Scientist: How does an antibody grip a surface where acidic and basic side chains sit close together among nonpolar patches and exposed backbone? That is the problem posed by this STAS domain-containing protein.

The target sequence is: MTINLPDSPSAPTVDPHWTMSHGDSAFYEIKFTQGTTLNRFLLDEIGSQYCRQNENDRIRVIVHLSGLVDVCPDVAAHLSKAPESTRLALFGNSHVDQVLSGFLMADLSTTKIAKYVTRFDDAIAFLKE

The starting Fv is: VH: EVHLVESGGALVKPGGSLKLSCAASGFTYSFIEESWVRQTPDKRLEWVATIRKWTGLTYYPDSVKGQFTISRDNAKNTLYLQMSSLKSEDTAMYYCSIREGAPRVYWGQGTSVTVSS VL: DVLMTQTPLSLPVSLGDQASISCKSSQSLVNYGGVNLLEWYLQKPGQSPKLLVYKASKRISGVPDRFSGSGSGTDFTLKISRVEAEDLGTYYCFQNLPYNFAFGGGTKLEIK

Co-folded model of the target and the binder:
């Protein structure tokens, strides 16, 4: 199966659906363009890009939920296949963010590897566990 | 220590099929991307398939799309390449390769496939 | 498809010489994080390729500092400041921007 992530030519000057950067912390941070739907194809692109940047043997990422408007049903099942050492700090501050975090953590396995946080310090603390 | 061993390479007639295996050990299953890369007799390297472990998504170049299928058996830690409708152009040394991070890339020693009348 | 053009195809040297290998991509290899996803491999006879340099300029642990990768976007260079016998073999650049992975055609580093 060939995967093409959306890059909509009908939109105003096309930006990536997401970005990855280092903040002041030791951890990568993922941010989404406003109006983004997270599906398994986008999840896979993010993971592939992170793999090519990550120097460490563990996945430790801050995921800024702002910008997401939806999470497709199969994403939690795919996240549950991540290594058990994985930590995803799901960072948000709205009711929409909290609902979307619930979709991401729907599987029991993903609740071990992900946590919804509303404060940056809590994100850092979770990633250091 | 990470260790990759390919097997299943053979001499096959044009139009034939072959399934290659790559037995893997010694890695921790952190963030893993598994690939097949072939080296033709002129020493060119060609990527031919990738599978992402956690999503199961697969990727192929146009040159082999519909002809090759990559898969894995999680219980056996084994990667496969199913090849069909083989042509003389598919003659190559086939390597498996695993990436688990930016610097952590591992290659097997290869298995030889010859497609000849 | 991304075309990777690697030059020269053959690079004869004397031991102790500087060697320089060029790799040019038909499209930018910079990802969304600003990282150049270009790698350099060395394949010695009878062996599989081994990663020397990743992210265009970072050496794998144990690779001597006489190896220096540079470049960005579409143009990349691998330099060897003082070639030793153990450096002989075929060098490949590899673009690993997801979905369109491609190798350069190779450069055989050999004694004059």
């Amino acid at each position: 199966m060939t995967i093409n992530l959306p890059d909509s030519p009908s939109a105003p000057t096309v930006d990536p659906h997401w970005t990855m950067s280092h903040g002041d912390s030791a951890f990568y941070e993922i941010k989404f363009t406003q109006g983004t739907t997270l599906n398994r194809f986008l999840l896979d692109e993010i993971g592939s890009q992170y793999c090519r940047q990550n120097e460490n043997d563990r996945i430790r990422v801050i995921v800024h939920l702002s910008g997401l408007v939806d999470v497709c049903p199969d994403v939690a099942a795919h996240l549950s296949k991540a290594p058990e050492s994985t930590r995803l700090a799901l960072f948000g501050n709205s009711h929409v963010d909290q609902v979307l975090s619930g979709f991401l953590m729907a599987d029991l396995s993903t609740t071990k590897i992900a946590k919804y946080v509303t404060r940056f310090d809590d994100a850092i603390a979770f990633l250091k566990e | 220590e990470v260790h990759l061993v390919e097997s299943g390479g053979a001499l096959v007639k044009p139009g034939g099929s072959l399934k290659l295996s790559c037995a893997a050990s010694g890695f921790t299953y952190s963030f893993i991307e598994e690939s097949w890369v072939r080296q033709t007799p002129d020493k060119r390297l060609e990527w031919v398939a990738t599978i992402r472990k956690w999503t199961g998504l697969t990727y192929y170049p146009d040159s082999v799309k519909g002809q090759f299928t990559i898969s894995r058996d999680n219980a056996k830690n084994t990667l496969y390449l199913q090849m069909s409708s083989l042509k003389s152009e598919d003659t190559a040394m086939y390597y498996c390769s695993i990436r688990e991070g930016a610097p952590r890339v591992y290659w097997g020693q290869g298995t030889s496939v010859t497609v000849s009348s | 498809d991304v075309l990777m053009t690697q030059t020269p195809l053959s690079l004869p040297v004397s031991l102790g010489d500087q060697a320089s290998i060029s790799c040019k991509s038909s499209q930018s290899l910079v990802n969304y994080g600003g990282v150049n996803l270009l790698e350099w491999y060395l394949q010695k006879p009878g062996q599989s390729p081994k990663l020397l340099v990743y992210k265009a300029s970072k050496r794998i642990s144990g690779v001597p500092d006489r190896f220096s990768g540079s470049g960005s976007g579409t143009d990349f260079t691998l330099k060897i400041s003082r070639v030793e016998a153990e450096d002989l073999g075929t060098y490949y650049c590899f673009q690993n921007l997801p979905y369109n992975f491609a190798f350069g055609g190779g450069t055989k580093l050999e004694i004059k």

Colleague: It has to match charge and shape together. The site centers on a target helix bearing D44, C51 and R52, followed by a loop with acidic E55 and D57. Everything we call better or worse binding rests on computed assessments of predicted structures, with nothing measured. Numbering is sequential along each chain; HC and LC mark the antibody's heavy and light chains, and unprefixed residues are the target's.

Scientist: Each variant is compared with the parent, the best design so far. What does HC P103R with LC N100T do?

Colleague: It is expected to enhance affinity, so both swaps carry forward. In CDR-H3, the proline rests against target E55, whereas arginine hydrogen-bonds to that residue's backbone. Neighboring HC R104 trades its own bond there for a salt bridge to D57. LC position 100 has no steady contact either way. Positive charge plausibly suits this acidic loop, though neither swap is isolated.

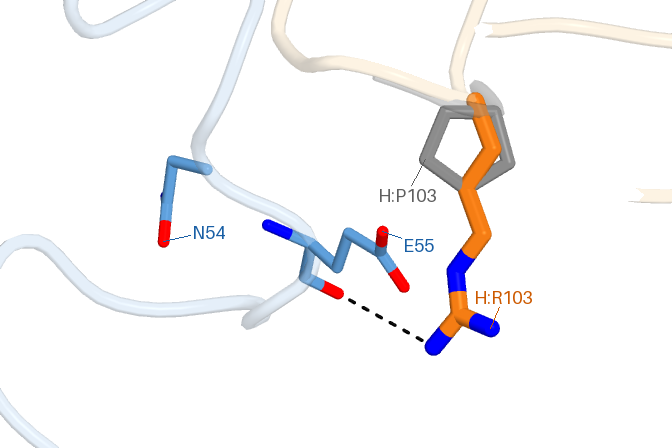
HC P103R beside target N54 and E55, with the old side chain gray, the new one orange and target residues blue. In every panel, a dashed line is a polar contact in that particular model; some don't hold up in repeat predictions, and the text doesn't count them.

Scientist: And HC S30R/R52M with LC K58G?

Colleague: By the model, that variant is far less likely to bind. The pose shifts, and the new CDR-H1 arginine reaches D57 where serine lay against A82 and P83. Methionine in CDR-H2 still touches D44 but cannot form a salt bridge, and glycine in CDR-L2 gives up the one to E55. Losing both charge pairs may contribute, as may the shift.

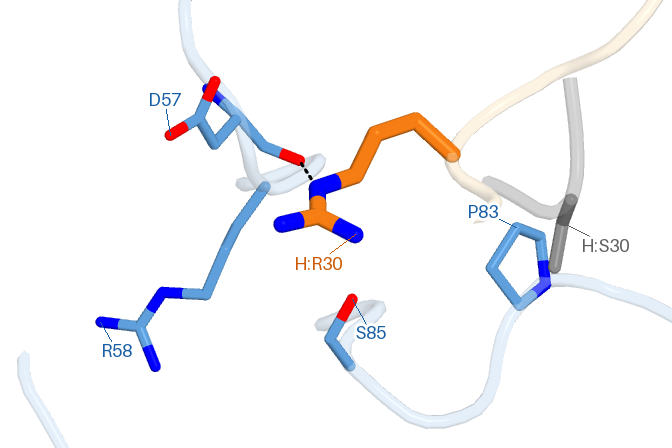
HC S30R with target D57, R58, P83 and S85, the old binder laid onto the new pose.

Scientist: What about HC R99E with LC Y54F?

Colleague: Expect a large reduction in affinity. In the parent, HC R99 of CDR-H3 lies against C51, near the like charge of target R52, and framework LC Y54 hydrogen-bonds to E55. An acid might seem a better neighbor for that target arginine, while phenylalanine lacks the bonding hydroxyl. But no reliable pose emerges, so the new contacts and the cause are unknown.

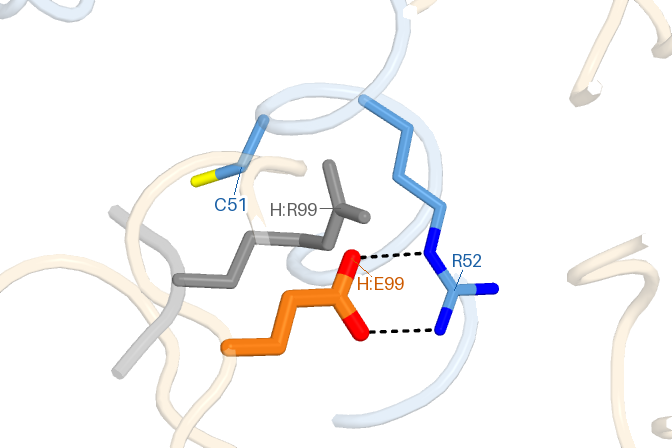
HC R99E with target C51 and R52.

Scientist: How does HC L57G with LC Y32S/Y99N fare?

Colleague: It is less likely to bind, by the model. Glycine removes the CDR-H2 leucine's cover over R40, F41 and D44. In CDR-L1, serine loses the tyrosine's contacts with P16, W18 and E45, and in CDR-L3, asparagine lets go of E45 and the target's N-terminal stretch. Less buried surface is a plausible cause, but all three side chains shrink together.

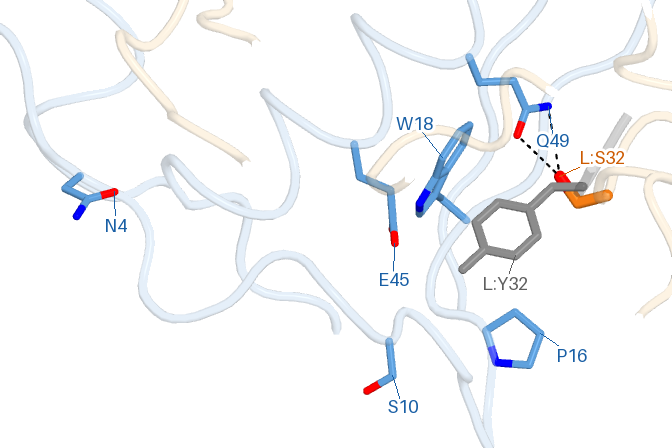
LC Y32S with target residues including P16, W18, E45 and Q49.

Scientist: Take HC I32A/G101N with LC G33N.

Colleague: This combination is expected to enhance affinity and becomes the parent. Two glycines that hardly reach the target become hydrogen-bonding amides. HC N101 engages the N56 backbone, while LC N33 bonds to Q53 and the M20 backbone. HC position 32 has no steady contact before or after. The added polar contacts may help, though the credit can't be divided.

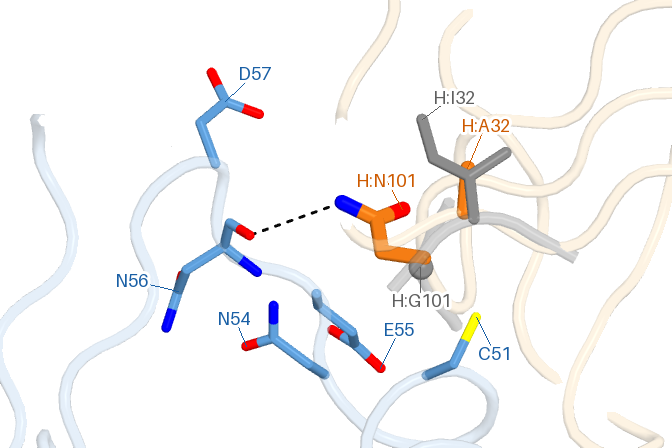
HC G101N and I32A with target C51 and N54 through D57.

Scientist: What happens with HC S30D/E33W?

Colleague: The model makes binding much less likely. In CDR-H1, aspartate loses the serine's hydrogen bond to the K81 backbone. Tryptophan lies across target S48, C51 and R52, replacing a salt bridge to that arginine, and HC W54 loses contacts with L43 and D44. The bulky ring may disturb the fit, but the aspartate could also be responsible.

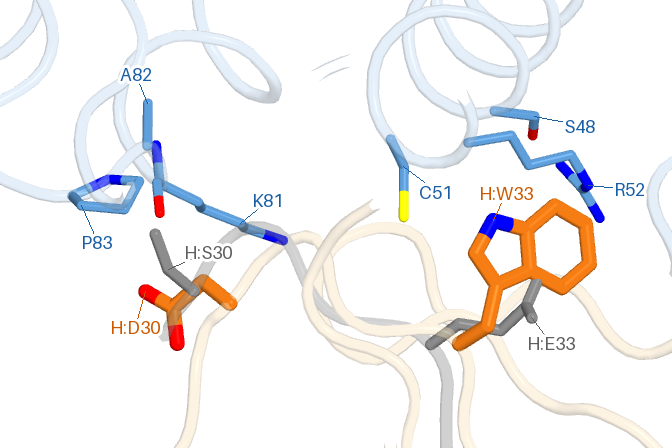
HC E33W and S30D with target residues including S48, C51, R52 and K81.

Scientist: And HC E33K/R103Y with LC F101W?

Colleague: Affinity is expected to fall sharply. The parent's HC E33 and LC F101 both meet target R52, and HC R103 holds the E55 backbone. Lysine could repel the target arginine and tryptophan could crowd it, but without a trustworthy pose that remains conjecture.

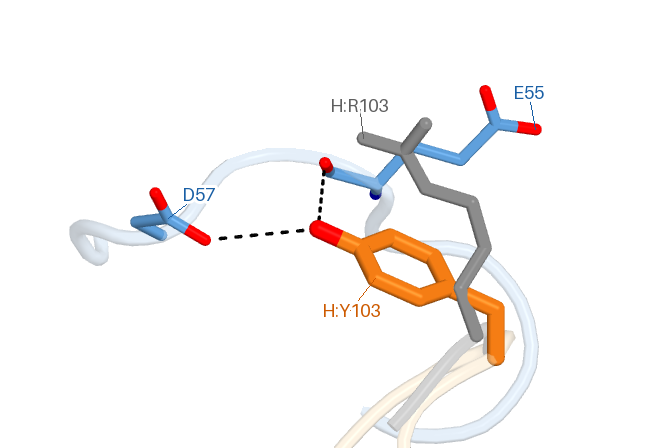
HC R103Y with target E55 and D57.

Scientist: What of HC E100K/N101R with LC Y32S?

Colleague: Expected affinity is about unchanged, so the parent stays. HC R101 exchanges the asparagine's bond to the N56 backbone for a salt bridge to D57, while HC position 100 only grazes C51 with either charge. LC S32 bonds to Q49 instead of lying against T13 and T19. An added salt bridge need not bring a net gain.

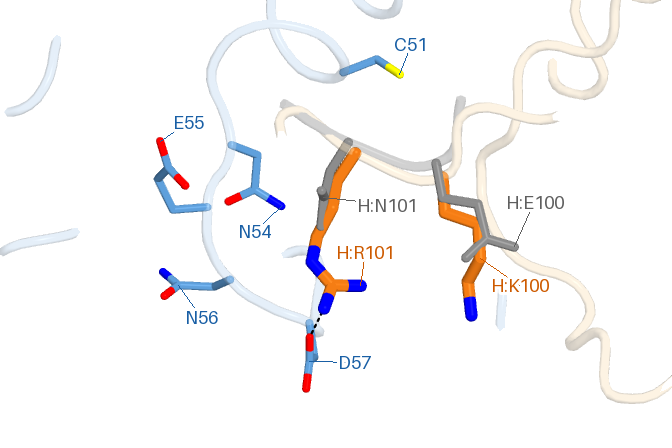
HC N101R and E100K with target C51 and N54 through D57.

Scientist: How about HC Y29S/K53T with LC F101L?

Colleague: By the model, it is more likely to bind, and all three swaps are kept. Serine in CDR-H1 gives up the tyrosine's contact with P83 and its bond to the D57 backbone. HC position 53 has no steady contact either way. Leucine in CDR-L3 mostly withdraws from target R52, which LC P98 now touches. These contacts don't explain the gain.

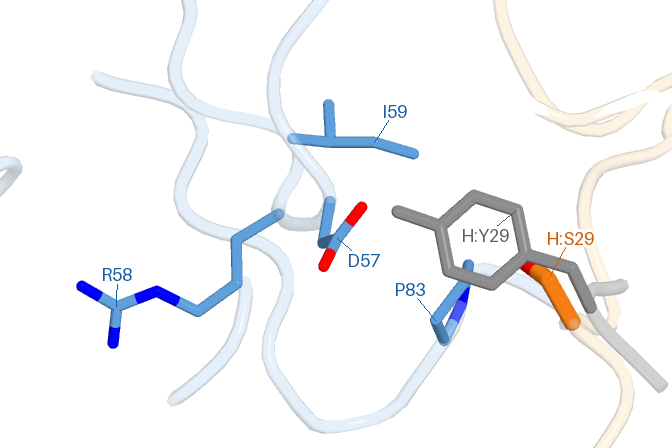
HC Y29S with target D57, R58, I59 and P83.

Scientist: What does HC T55K with LC L97I give?

Colleague: A large expected reduction in affinity. The CDR-H2 threonine sits against R40, L43 and D44, hydrogen-bonding to D44. Lysine extends to H78 but loses that bond and forms no salt bridge in return, while HC F31 loses contact with C51 and P83. LC position 97 only brushes target R52 in both. I infer that a short polar side chain fits HC position 55 better, though that swap isn't isolated.

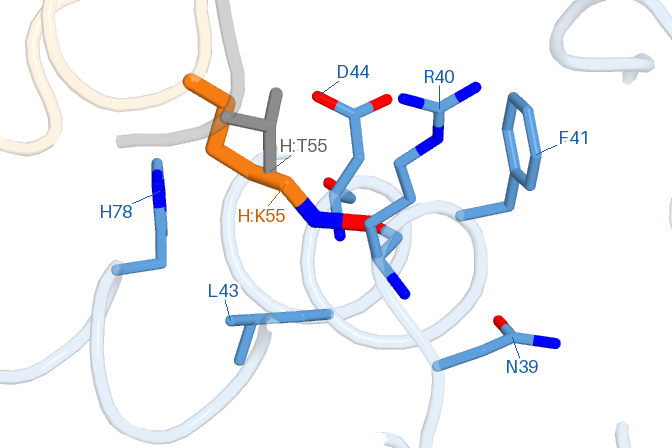
HC T55K with target residues including R40, L43, D44 and H78.

Scientist: And LC Y32R/N33G/Y99P?

Colleague: The model finds it about as likely to bind as the parent, which stays. LC R32 bonds to the W18 backbone, replacing the tyrosine's broader contact with W18, T19, M20 and Q49. Glycine drops the bonds to M20 and Q53, and LC position 99 remains marginal. So the LC N33 bonds seem dispensable, at least in this combination.

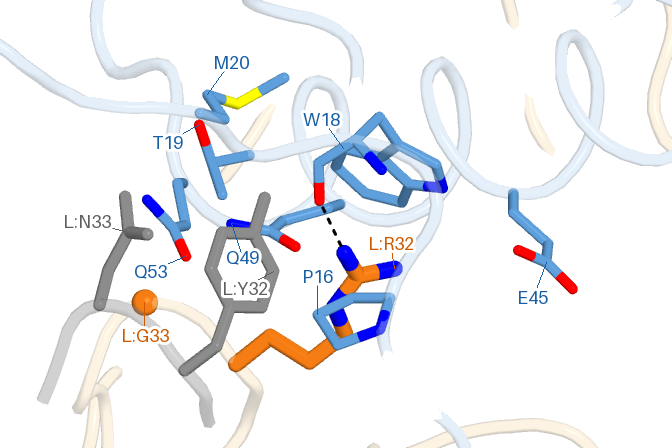
LC Y32R and N33G with target residues including W18, M20, Q49 and Q53.

Scientist: What about HC R103Y with LC N33T?

Colleague: No real change in affinity is expected, and neither swap is kept. Tyrosine preserves the arginine's bond to the E55 backbone and adds one to D57. Threonine still bonds to Q53 but merely touches M20. HC position 103 apparently needs no positive charge, which points suspicion at the swaps that accompanied this tyrosine earlier.

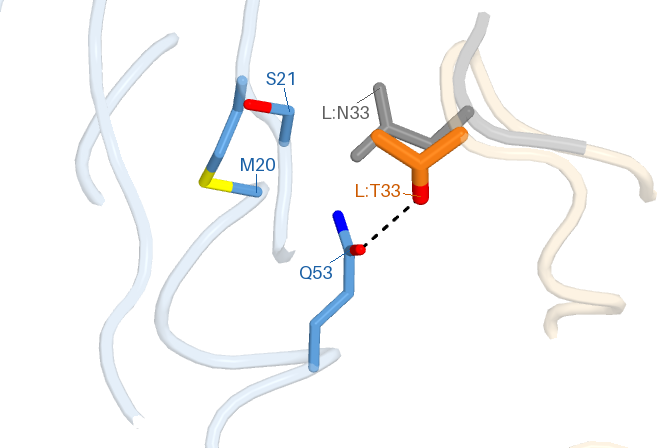
LC N33T with target M20, S21 and Q53.

Scientist: Consider HC R99V/E100D with LC N33Q.

Colleague: That is expected to reduce affinity. Valine hardly reaches C51, which the arginine lies against, and HC A102 loses its backbone pairing with C51. HC position 100 stays peripheral. Glutamine touches M20 but loses both of the asparagine's hydrogen bonds. Since a variant with glycine there loses them without a net cost, I suspect the CDR-H3 changes more.

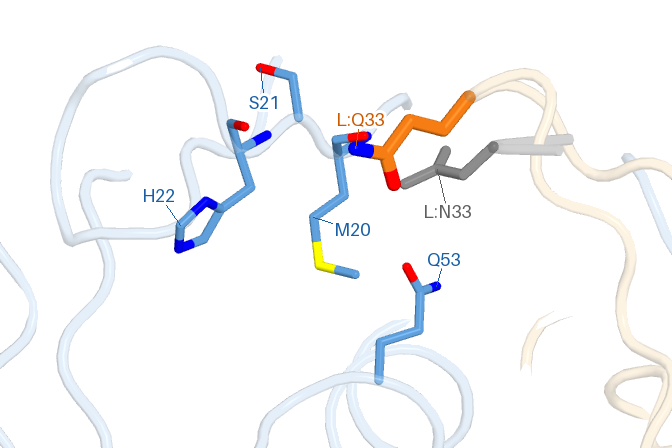
LC N33Q with target M20, S21, H22 and Q53.

Scientist: How does LC N31H/N96D compare?

Colleague: It is neither more nor less likely to bind, by the model, so the parent remains. Histidine in CDR-L1 keeps the bond to Q49. Aspartate in CDR-L3 retains the backbone bond to target R52 and turns a side-chain hydrogen bond into a salt bridge. Perhaps the cost of stripping water from the new charge offsets that attraction.

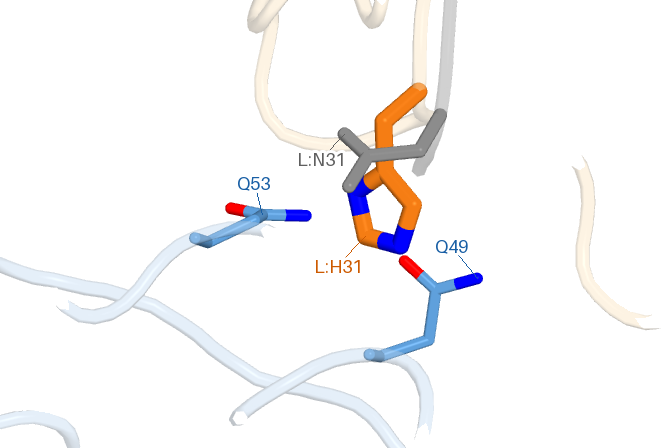
LC N31H with target Q49 and Q53, the old binder laid onto the new pose.

Scientist: And HC R52T with LC Y32S/Y99N?

Colleague: Expected affinity holds level, leaving the parent in place. Threonine replaces the salt bridge to D44 with a hydrogen bond and removes a positive charge near target R52. LC S32 trades broad contact for a bond to Q49, and LC N99 has no steady contact. A polar partner for D44 may suffice, something methionine could not offer. These light-chain swaps also accompanied HC L57G, making that glycine the likelier culprit there, although the parent differed.

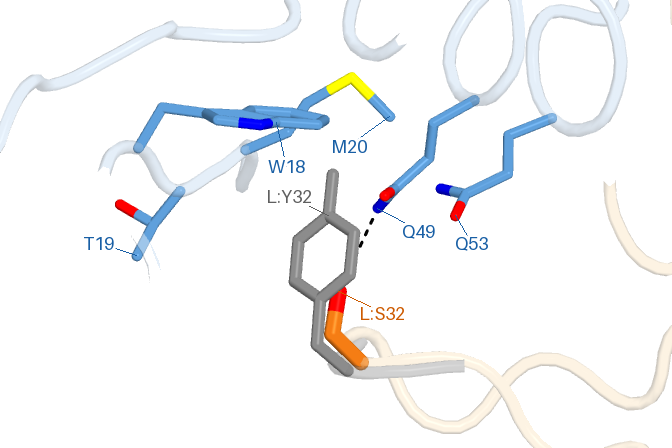
LC Y32S with target W18, T19, M20, Q49 and Q53.

Scientist: What comes of HC S29P with LC Y32F/L97F?

Colleague: Binding is about equally likely, by the model, and nothing carries forward. Proline loses a faint contact with P83, and neighboring HC S30 loses its bond to K81. LC F32 still covers W18, T19 and Q49, suggesting the hydroxyl is optional. LC F97, like leucine, only skims target R52.

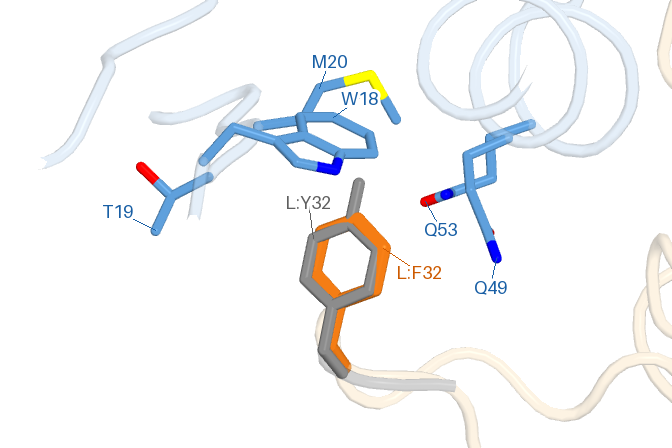
LC Y32F with target W18, T19, M20, Q49 and Q53.

Scientist: And HC E33L with LC N31S/Y32F?

Colleague: Affinity is expected to stay much the same, so the parent stands. Leucine rests against target C51 and R52 in place of the salt bridge. LC S31 bonds to Q53 rather than Q49, and LC F32 keeps the tyrosine's contacts. The acid at HC position 33 thus seems replaceable, and the trouble with tryptophan or lysine may reflect bulk, positive charge or their companion swaps.

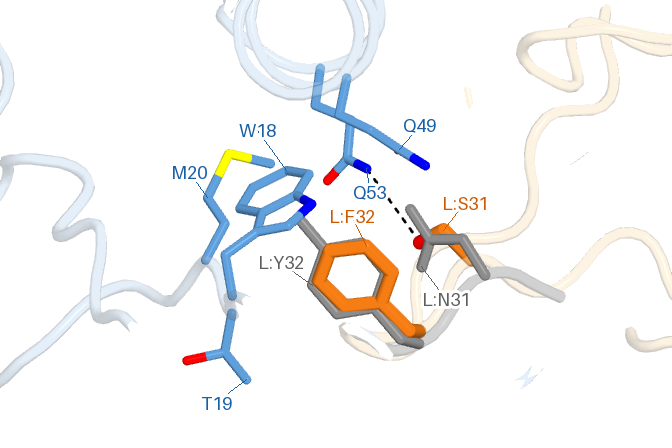
LC Y32F and N31S with target W18, T19, M20, Q49 and Q53.

Scientist: Which design is best overall?

Colleague: The one with HC Y29S/I32A/K53T/G101N/P103R and LC G33N/N100T/F101L. By the model, it is far more likely to bind than the start, and its predicted interface is confident.

Its sequence is: VH: EVHLVESGGALVKPGGSLKLSCAASGFTSSFAEESWVRQTPDKRLEWVATIRTWTGLTYYPDSVKGQFTISRDNAKNTLYLQMSSLKSEDTAMYYCSIRENARRVYWGQGTSVTVSS VL: DVLMTQTPLSLPVSLGDQASISCKSSQSLVNYNGVNLLEWYLQKPGQSPKLLVYKASKRISGVPDRFSGSGSGTDFTLKISRVEAEDLGTYYCFQNLPYTLAFGGGTKLEIK

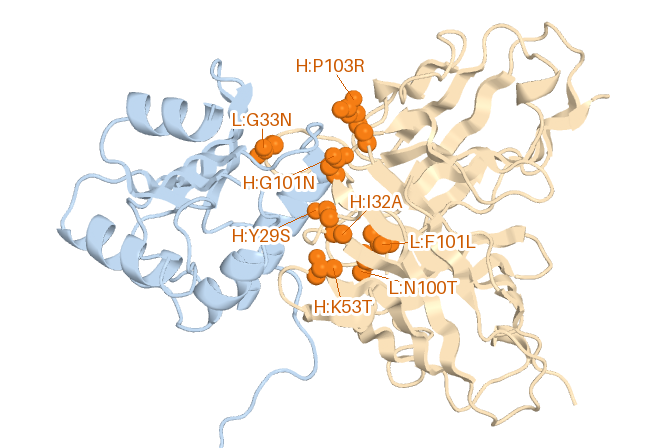
The final complex, with the target pale blue, the binder pale orange and side chains that differ from the start as orange spheres.

Scientist: So what does this target want from a binder?

Colleague: The predictions favor nonpolar cover along its helix from HC F31, W54 and L57, and hydrogen-bonding partners for D44 at HC positions 52, 55 and 59. Around target C51 and R52, they favor the long HC R99, the backbone pairing of HC A102, glutamate or leucine at HC position 33, and asparagine or aspartate at LC position 96. The acidic loop suits hydrogen-bond donors at HC positions 101 and 103, supported by HC R104 and LC Y54, K55 and K58. LC positions 31 to 33 and 99 accept considerable variety.

Because swaps come in groups and some contact positions are never varied, these preferences are inferences. With that caution, the predictions argue against bulk or positive charge at HC position 33, lysine at HC position 55, stripping the side chain from HC L57, replacing HC R99 with a shorter or acidic residue, and giving up polar partners for D44 and E55 together.